# A nanobody against an alphaproteobacterial oxidoreductase

The target is an oxidoreductase from Alphaproteobacteria, possibly one domain of a longer protein, with residues numbered sequentially along each chain shown.

Target sequence: MPTVLAEFTDLPGTQAAVGRSGGHVVVADRPEGAAGGAGLGFNGAQLLALALGACLCNDLRYLAHRRGVAIATLSVRVALQLDGDPVVATSAELTVDCRLADGSPGLALIDEARDSSMVALTLARGIPVTITPRA

Starting nanobody, the first parent sequence: QVQLQESGGGLVQAGGSLRLSCAASGTLTDLDYIGWYRQAPGKQREWVAGILPNGRAAYADFVKGRFTISRDNAKNTVFLQMNSLKPEDTAVYYCNRLDLLKGERSEPWGKGTQVTVSS

Predicted structure:
């Protein structure tokens, strides 16, 4: 029953935030000129799109390892659609190009990953989110 | 821990330029955010500019367009090019490192380098 933790704190002197999880960091910010943003890092929509793509890339690598096959090249493009007020993501499309070392397309890997990719499955069903101020 | 040493200050006339250096005693890594700060007599230390490991930089409004921060990882040195200097830029300038993973500043602060801008 693992819990993944992330913490964000200020980047000194800026309005950007430094996010930390598992020994890795990202910088979050708004685009330059957007309400005081300086373009120092990703915004939330970009991080959501990156989470979708990163999870799928890793899933394909896990599946290839389990099957004893080698991936020669792998690329994933993510298109995240935003709409509304407040703005929310309304759909995502992931386009996958996976070529195995034997030159064949990795279609079986893609099919299995589609059915098991954690971030994509999570977004498709939704989860409760609670936001609580600290005392 | 990594120690930082400021240099390059001096006396300059208004409109002039100076380049400050922040030399690290060890290797600056992809986790090191370096900021320049300044403190005038009787005032609190204030952030001037900062640079991320990837070279992206941000500046306080009062120095935008006049100052440029840069980073030379091969020399483990961060620079602050100060152009169009004004008397109100007179201060002791400090550099300081924040570890992006831990969220902790280096302690203690260095001695700084004095910049004096005459009218």
């Amino acid at each position: 029953m693992p819990t993944v933790l992330a913490e964000f704190t200020d980047l000194p002197g800026t309005q950007a935030a430094v996010g930390r999880s598992g020994g890795h960091v990202v910088v979050a910010d708004r685009p330059e000129g957007a309400a005081g943003g300086a373009g120092l890092g990703f915004n939330g929509a970009q991080l959501l799109a990156l989470a979708l793509g990163a999870c799928l890339c890793n899933d394909l690598r896990y599946l290839a390892h389990r099957r004893g096959v080698a991936i020669a090249t792998l690329s994933v493009r993510v298109a995240l659609q935003l709409d509304g007020d407040p703005v929310v993501a309304t759909s995502a499309e992931l386009t996958v190009d996976c070529r195995l070392a034997d030159g064949s397309p990795g279609l079986a890997l893609i099919d299995e990953a589609r059915d098991s990719s954690m971030v994509a499955l999570t977004l498709a069903r939704g989860i409760p989110v609670t936001i609580t101020p600290r005392a | 821990q990594v120690q930082l040493q400021e240099s390059g200050g001096g006396l300059v006339q208004a409109g002039g330029s100076l380049r400050l250096s922040c030399a690290a005693s060890g290797t600056l890594t992809d986790l090191d955010y370096i900021g320049w700060y300044r403190q005038a007599p009787g005032k609190q230390r204030e952030w001037v500019a900062g640079i991320l490991p990837n070279g992206r930089a941000a500046y306080a409004d009062f120095v935008k367009g006049r100052f440029t921060i840069s980073r030379d990882n091969a020399k483990n040195t961060v620079f602050l090019q100060m152009n169009s200097l004004k008397p109100e830029d007179t201060a002791v300038y400090y550099c300081n490192r924040l570890d992006l993973l831990k969220g902790e500043r280096s302690e203690p602060w260095g001695k700084g380098t004095q910049v004096t801008v005459s009218s």

Every structure and every outcome here comes from a structure prediction model; nothing has been measured at the bench.

## CDR3 and the edge of CDR2

Round 1 makes one edit, L100S. L100 sits in the binder's CDR3, where its side chain rests on the target's V18, a strand residue, and its backbone hydrogen-bonds to the target's R20. Serine is smaller and polar. What happens?

The edit is predicted to diminish binding by a large margin, so L100 stays. The model cannot place S100 reliably, leaving no new contacts to read. A likely reason is that a short polar side chain gives V18 too little greasy surface.

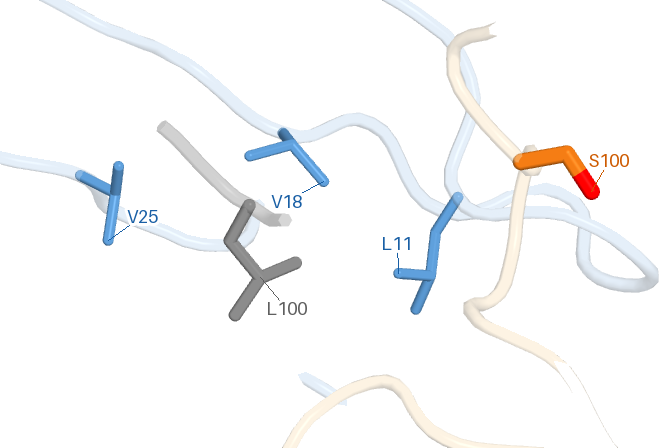
Close-up of L100S laid onto the earlier design's pose, with the old side chain gray, the new one orange, and target residues L11, V18 and V25 blue. Throughout, dashed lines are the polar contacts of just the one model drawn; a bond that most other predictions lack is treated as absent in the text.

Round 2 moves to CDR2 with A57S. A57 lies at the margin of the interface, with only a light touch on the target's L40. The edit adds a hydroxyl group and very little bulk.

Predicted binding is essentially unchanged, and the parent sequence stays as it was. S57 grazes L40 much as the alanine did. With so little contact at stake, a small change probably has little to act on.

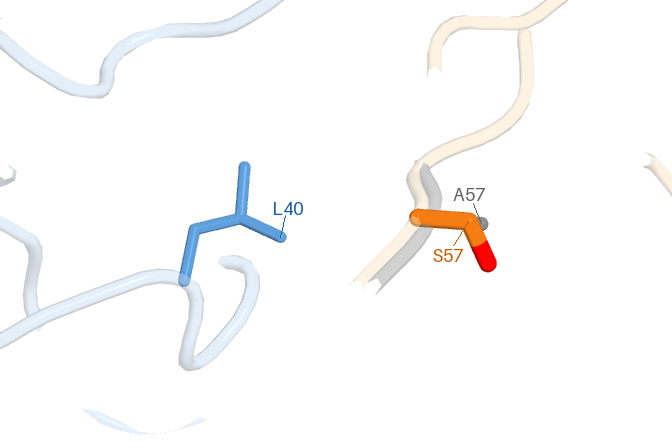
Close-up of A57S, with target residue L40 drawn.

Round 3 returns to CDR3 with two edits together, L101W and G103E. L101 makes a backbone hydrogen bond to the target's R20 and nestles against G23 and V25. G103, with no side chain, just reaches R20. So we have a much larger aromatic at 101 and a negative charge at 103, close to a positively charged target residue.

The pair is predicted to diminish binding, and neither edit is kept. Neither new residue gets a dependable position. Tryptophan may be too big for the space leucine fills, but the two edits arrive together, so the blame cannot be divided. What we can say is that the opposite charge near R20 does not rescue the pair.

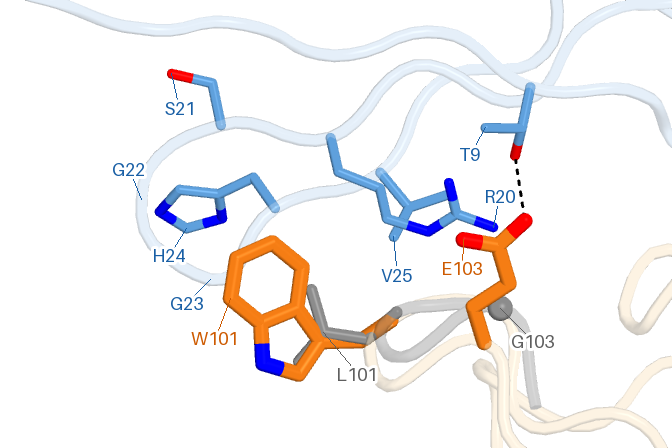
Close-up of L101W and G103E, with target residues T9, R20, S21, G22, G23, H24 and V25 drawn.

## CDR3 between P12 and V25

Round 4 is L98W. In the parent sequence, L98 is a CDR3 residue with one neighbor on the target, the loop residue P12. Tryptophan keeps the hydrophobic character and adds a broad aromatic surface.

This edit is predicted to boost binding, and W98 joins the parent sequence. W98 now covers L11, P12 and V18 on the target, while the binder's framework residue W47 gives up its packing against P12. The likely gain is reach: a larger hydrophobic side chain can cover several nonpolar target residues at once.

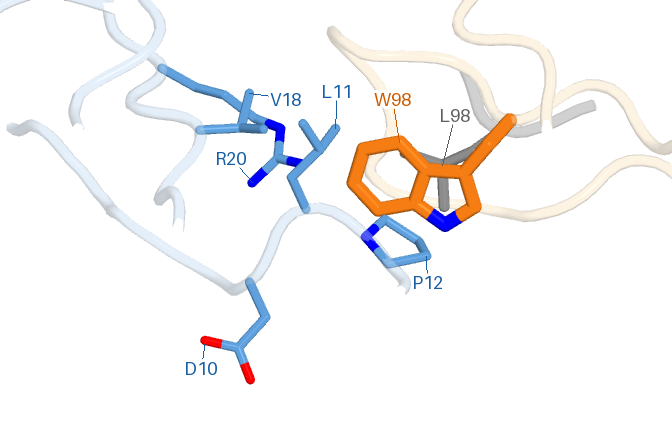
Close-up of L98W, with target residues D10, L11, P12, V18 and R20 drawn.

Round 5 keeps W98 and tries L101V. L101 still has its backbone hydrogen bond to R20 and its packing on G23 and V25. Valine is hydrophobic too, only a little smaller.

Even so, the edit is predicted to diminish binding, and L101 stays. V101 only skims R20, G23 and V25, the backbone hydrogen bond is no longer seen, and the binder's L31 in CDR1 loses its packing on V25. Valine probably falls short of the surface that leucine fills.

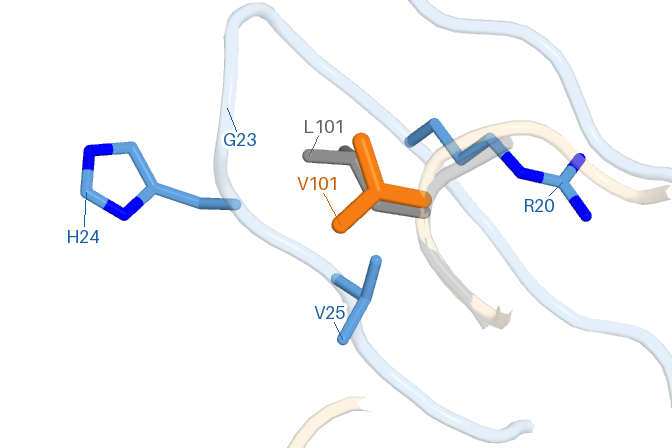
Close-up of L101V, with target residues R20, G23, H24 and V25 drawn.

## CDR2 and CDR3 together

Round 6 pairs L52P with L101Y. L52, in CDR2, packs against the target's L11, V27 and L40. L101 is the same leucine as before, bonded through its backbone to R20 and resting on G23 and V25. Proline is compact and rigid; tyrosine is large, aromatic and carries a hydroxyl.

The pair is predicted to diminish binding severely, and the parent sequence is unchanged. Neither P52 nor Y101 settles into a position the model trusts. Two hydrophobic contacts are altered at once, which may explain the size of the drop, but nothing here separates one edit from the other.

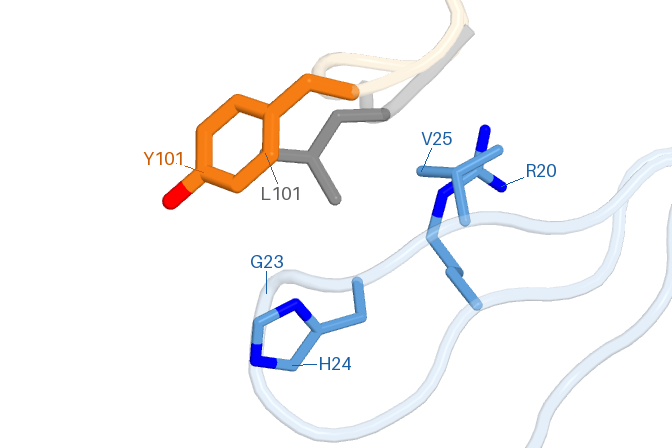
Close-up of L101Y, with target residues R20, G23, H24 and V25 drawn.

Round 7 is another pair, A58T and L101W. A58, in CDR2, packs on the target's L40. Threonine is bulkier and partly polar. At 101, tryptophan again replaces the leucine that sits on G23 and V25 and bonds to R20.

Predicted binding drops heavily, and both edits are discarded. Neither T58 nor W101 is placed with confidence. Tryptophan's size is again a plausible problem at 101, though the share owed to A58T remains unknown.

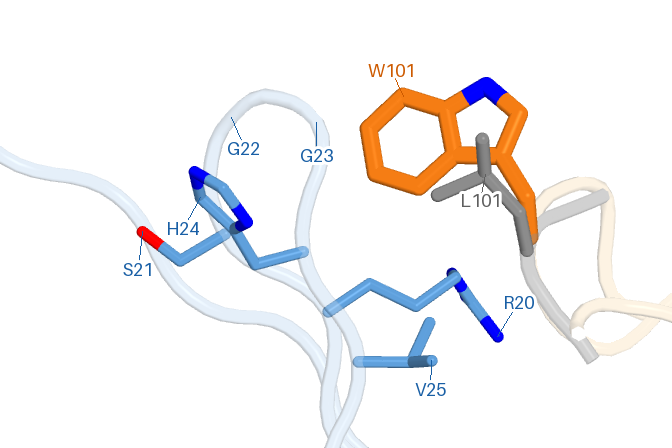
Close-up of L101W, with target residues R20, S21, G22, G23, H24 and V25 drawn.

Round 8 is L100R. In the current parent sequence, L100 packs on both V18 and V25 of the target and keeps its backbone hydrogen bond to R20. Arginine is long and positively charged.

The edit is predicted to weaken binding greatly, so L100 remains. R100 has no dependable placement. The simplest inference is that a charge is poorly suited to a spot beside two valines, and the target's own R20 is nearby with the same charge.

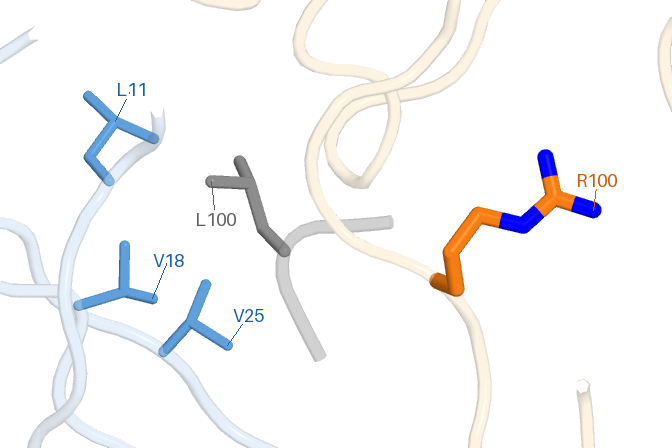
Close-up of L100R laid onto the earlier design's pose, with target residues L11, V18 and V25 drawn.

## CDR1 and the far part of CDR3

Round 9 goes to CDR1 with T29S. T29 has no steady contact with the target, and the edit removes just one methyl group.

Predicted binding holds level, and the parent sequence keeps T29. S29 makes no steady contact either. W47 regains packing on P12, but that brings no clear benefit. A small change away from the target would be expected to matter little.

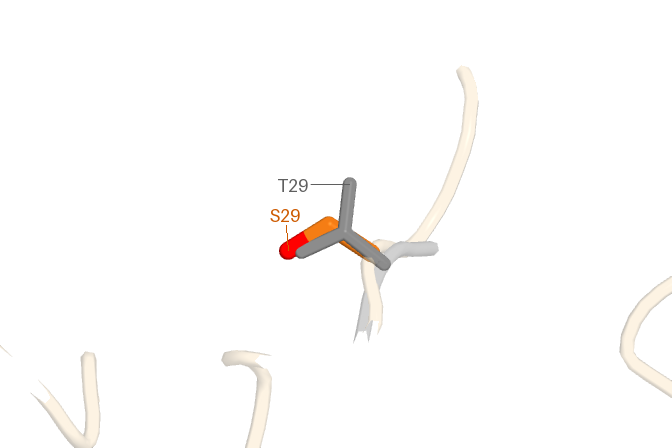
Close-up of T29S, with no target residue close enough to be drawn.

Round 10 combines A57S and G103W. A57 lightly touches the target's A38 and L40. G103 still does no more than brush R20. Serine is the modest edit already seen at 57; tryptophan puts a large aromatic side chain where there was none.

Together they are predicted to boost binding, and both enter the parent sequence. W103 packs across E7, F8, T9, V18 and R20, while S57 keeps only its light touch on L40. Nearby, W98 gains T9 and L101 gains packing on R20, though L100 loses its backbone hydrogen bond to R20. The broad new surface of W103 is the likelier source of the gain, since A57S alone made no real difference earlier, but this round does not prove it.

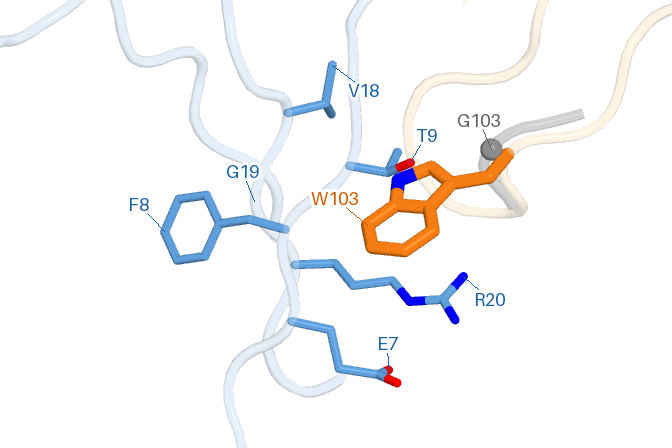
Close-up of G103W, with target residues E7, F8, T9, V18, G19 and R20 drawn.

Round 11 is K102R, next door in CDR3. K102 comes close to the target's R20 without packing firmly. Arginine keeps the positive charge and changes the shape of the side chain.

The model sees no meaningful change in binding, and K102 stays. R102 has the same faint contact with R20. Like replaces like at a spot that contributes little, which probably accounts for the result.

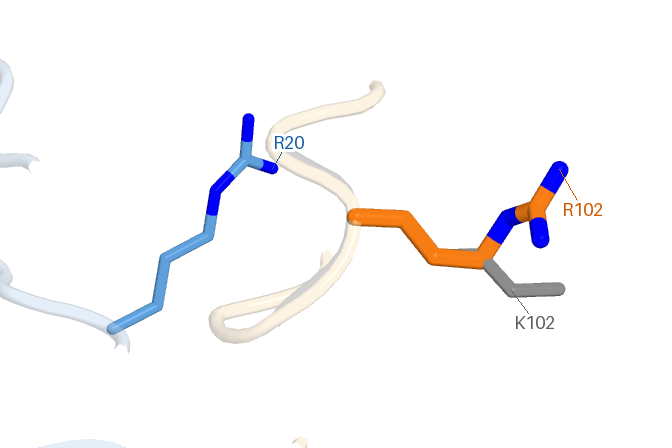
Close-up of K102R, with target residue R20 drawn.

## The aromatic pair, and back to CDR2 and CDR1

Round 12 edits both CDR3 tryptophans: W98L and W103F. W98 covers T9, L11, P12 and V18; W103 covers E7, F8, T9, V18 and R20. Both replacements are hydrophobic, and both are smaller.

The pair is predicted to diminish binding drastically, and both tryptophans stay. L98 keeps only P12. F103 holds T9, V18 and R20 but loses E7 and F8, and L31 also lets go of V25. Lost hydrophobic surface is the probable cause, with the split between the two edits unresolved.

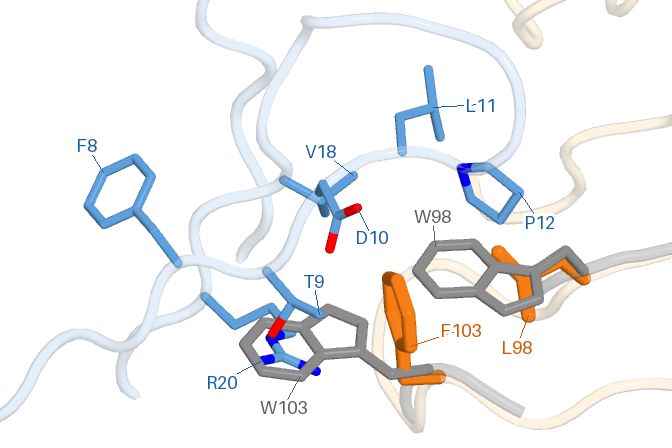
Close-up of W103F and W98L, with target residues F8, T9, D10, L11, P12, V18 and R20 drawn.

Round 13 tests L52S by itself. L52 packs on the target's L11, V27 and L40, three hydrophobic residues. Serine is small and polar.

This single edit is predicted to cut binding sharply, and L52 is retained. S52 cannot be positioned with any confidence. Serine likely offers too little nonpolar surface to that trio.

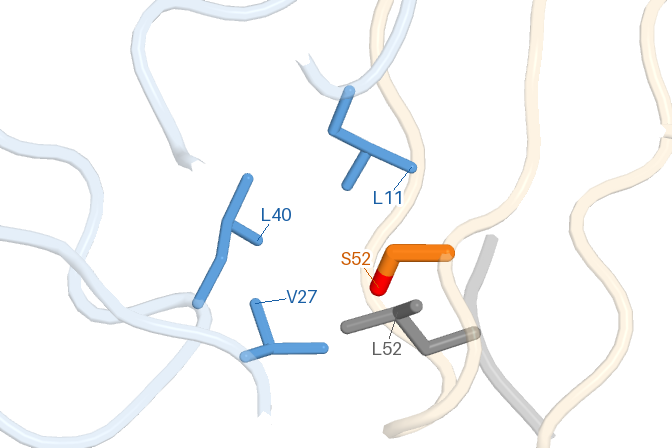
Close-up of L52S, with target residues L11, V27 and L40 drawn.

Round 14 is Y33W, in CDR1. Y33 packs on L11 and P12, and its side chain hydrogen-bonds to the backbone of P12. Tryptophan is larger, still aromatic, and still able to hydrogen-bond.

Predicted binding stays about where it was, and Y33 remains. W33 keeps those contacts and adds T14, while L52 loses its packing on L11. The gain and the loss may roughly cancel.

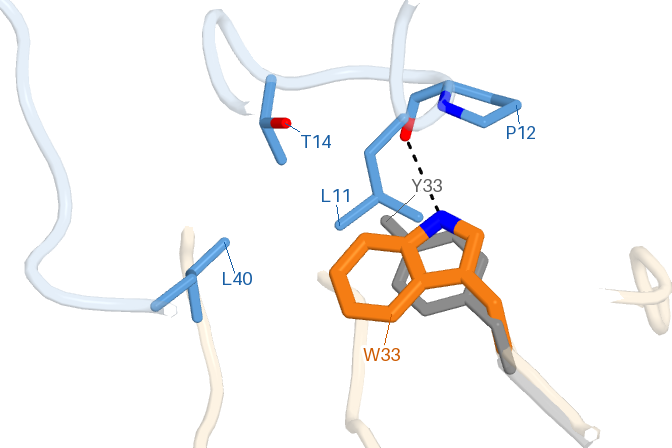
Close-up of Y33W, with target residues L11, P12, T14 and L40 drawn.

Round 15 is W103N. W103 spreads over E7, F8, T9, V18 and R20. Asparagine is much smaller and polar, with hydrogen-bonding groups in place of the aromatic rings.

The edit is predicted to diminish binding, so W103 stays. N103 does form a hydrogen bond to T9 and packs on T9 and R20, but E7, F8 and V18 are lost. W98 also drops T9, L11 and V18. One new hydrogen bond probably does not repay that much lost packing.

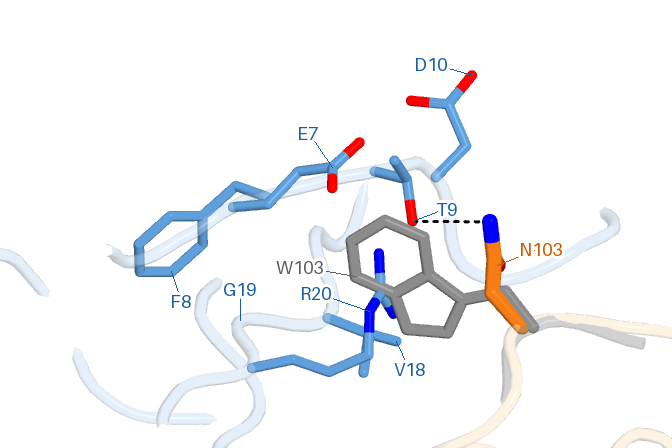
Close-up of W103N, with target residues E7, F8, T9, D10, V18, G19 and R20 drawn.

## The best design

The best design is the one formed in round 10, carrying L98W, A57S and G103W. It is predicted to bind far better than the starting nanobody, with a confidently modelled interface.

Final nanobody sequence: QVQLQESGGGLVQAGGSLRLSCAASGTLTDLDYIGWYRQAPGKQREWVAGILPNGRSAYADFVKGRFTISRDNAKNTVFLQMNSLKPEDTAVYYCNRWDLLKWERSEPWGKGTQVTVSS

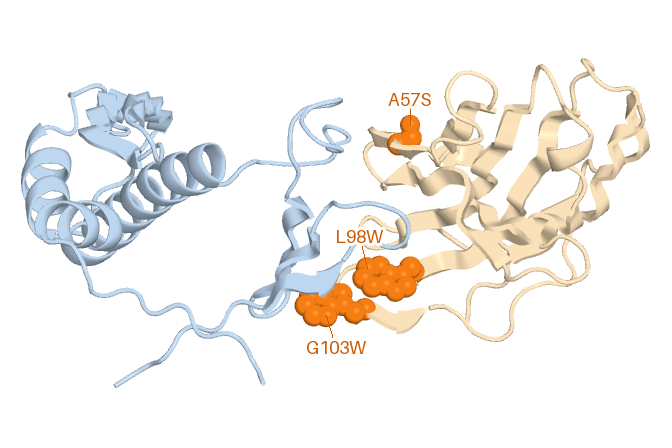
The whole final complex, target pale blue and binder pale orange, with the side chains that differ from the start shown as orange spheres.

## What this target wants from a binder

The predictions favor a hydrophobic CDR3 laid across the target's strands and the neighboring L11–P12 loop. Position 98 favors tryptophan, which gained over leucine when tested alone. Position 103 also appears to favor tryptophan: asparagine there is predicted to be worse, while the evidence on phenylalanine and glutamate is clouded by companion edits.

Leucine is the best choice seen at 100 and 101. At 100, beside V18 and V25, avoid small polar or charged side chains such as serine and arginine. At 101, valine alone is predicted to lose binding; tryptophan and tyrosine also sit in losing designs, but always with a second edit.

In CDR2, L52 answers L11, V27 and L40, and the predictions speak clearly against serine there; proline was seen only in a pair. A58 also rests on L40, but its threonine edit was never isolated. In CDR1, position 33 accepts tyrosine or tryptophan, both aromatic and both hydrogen-bonded to P12's backbone.

Positions 29, 57 and 102 tolerate the conservative edits tried, so they look like poor places to seek large gains. The broader lesson is to spend bulk where it can cover several target residues, and to keep a well-fitted leucine where it already does its job.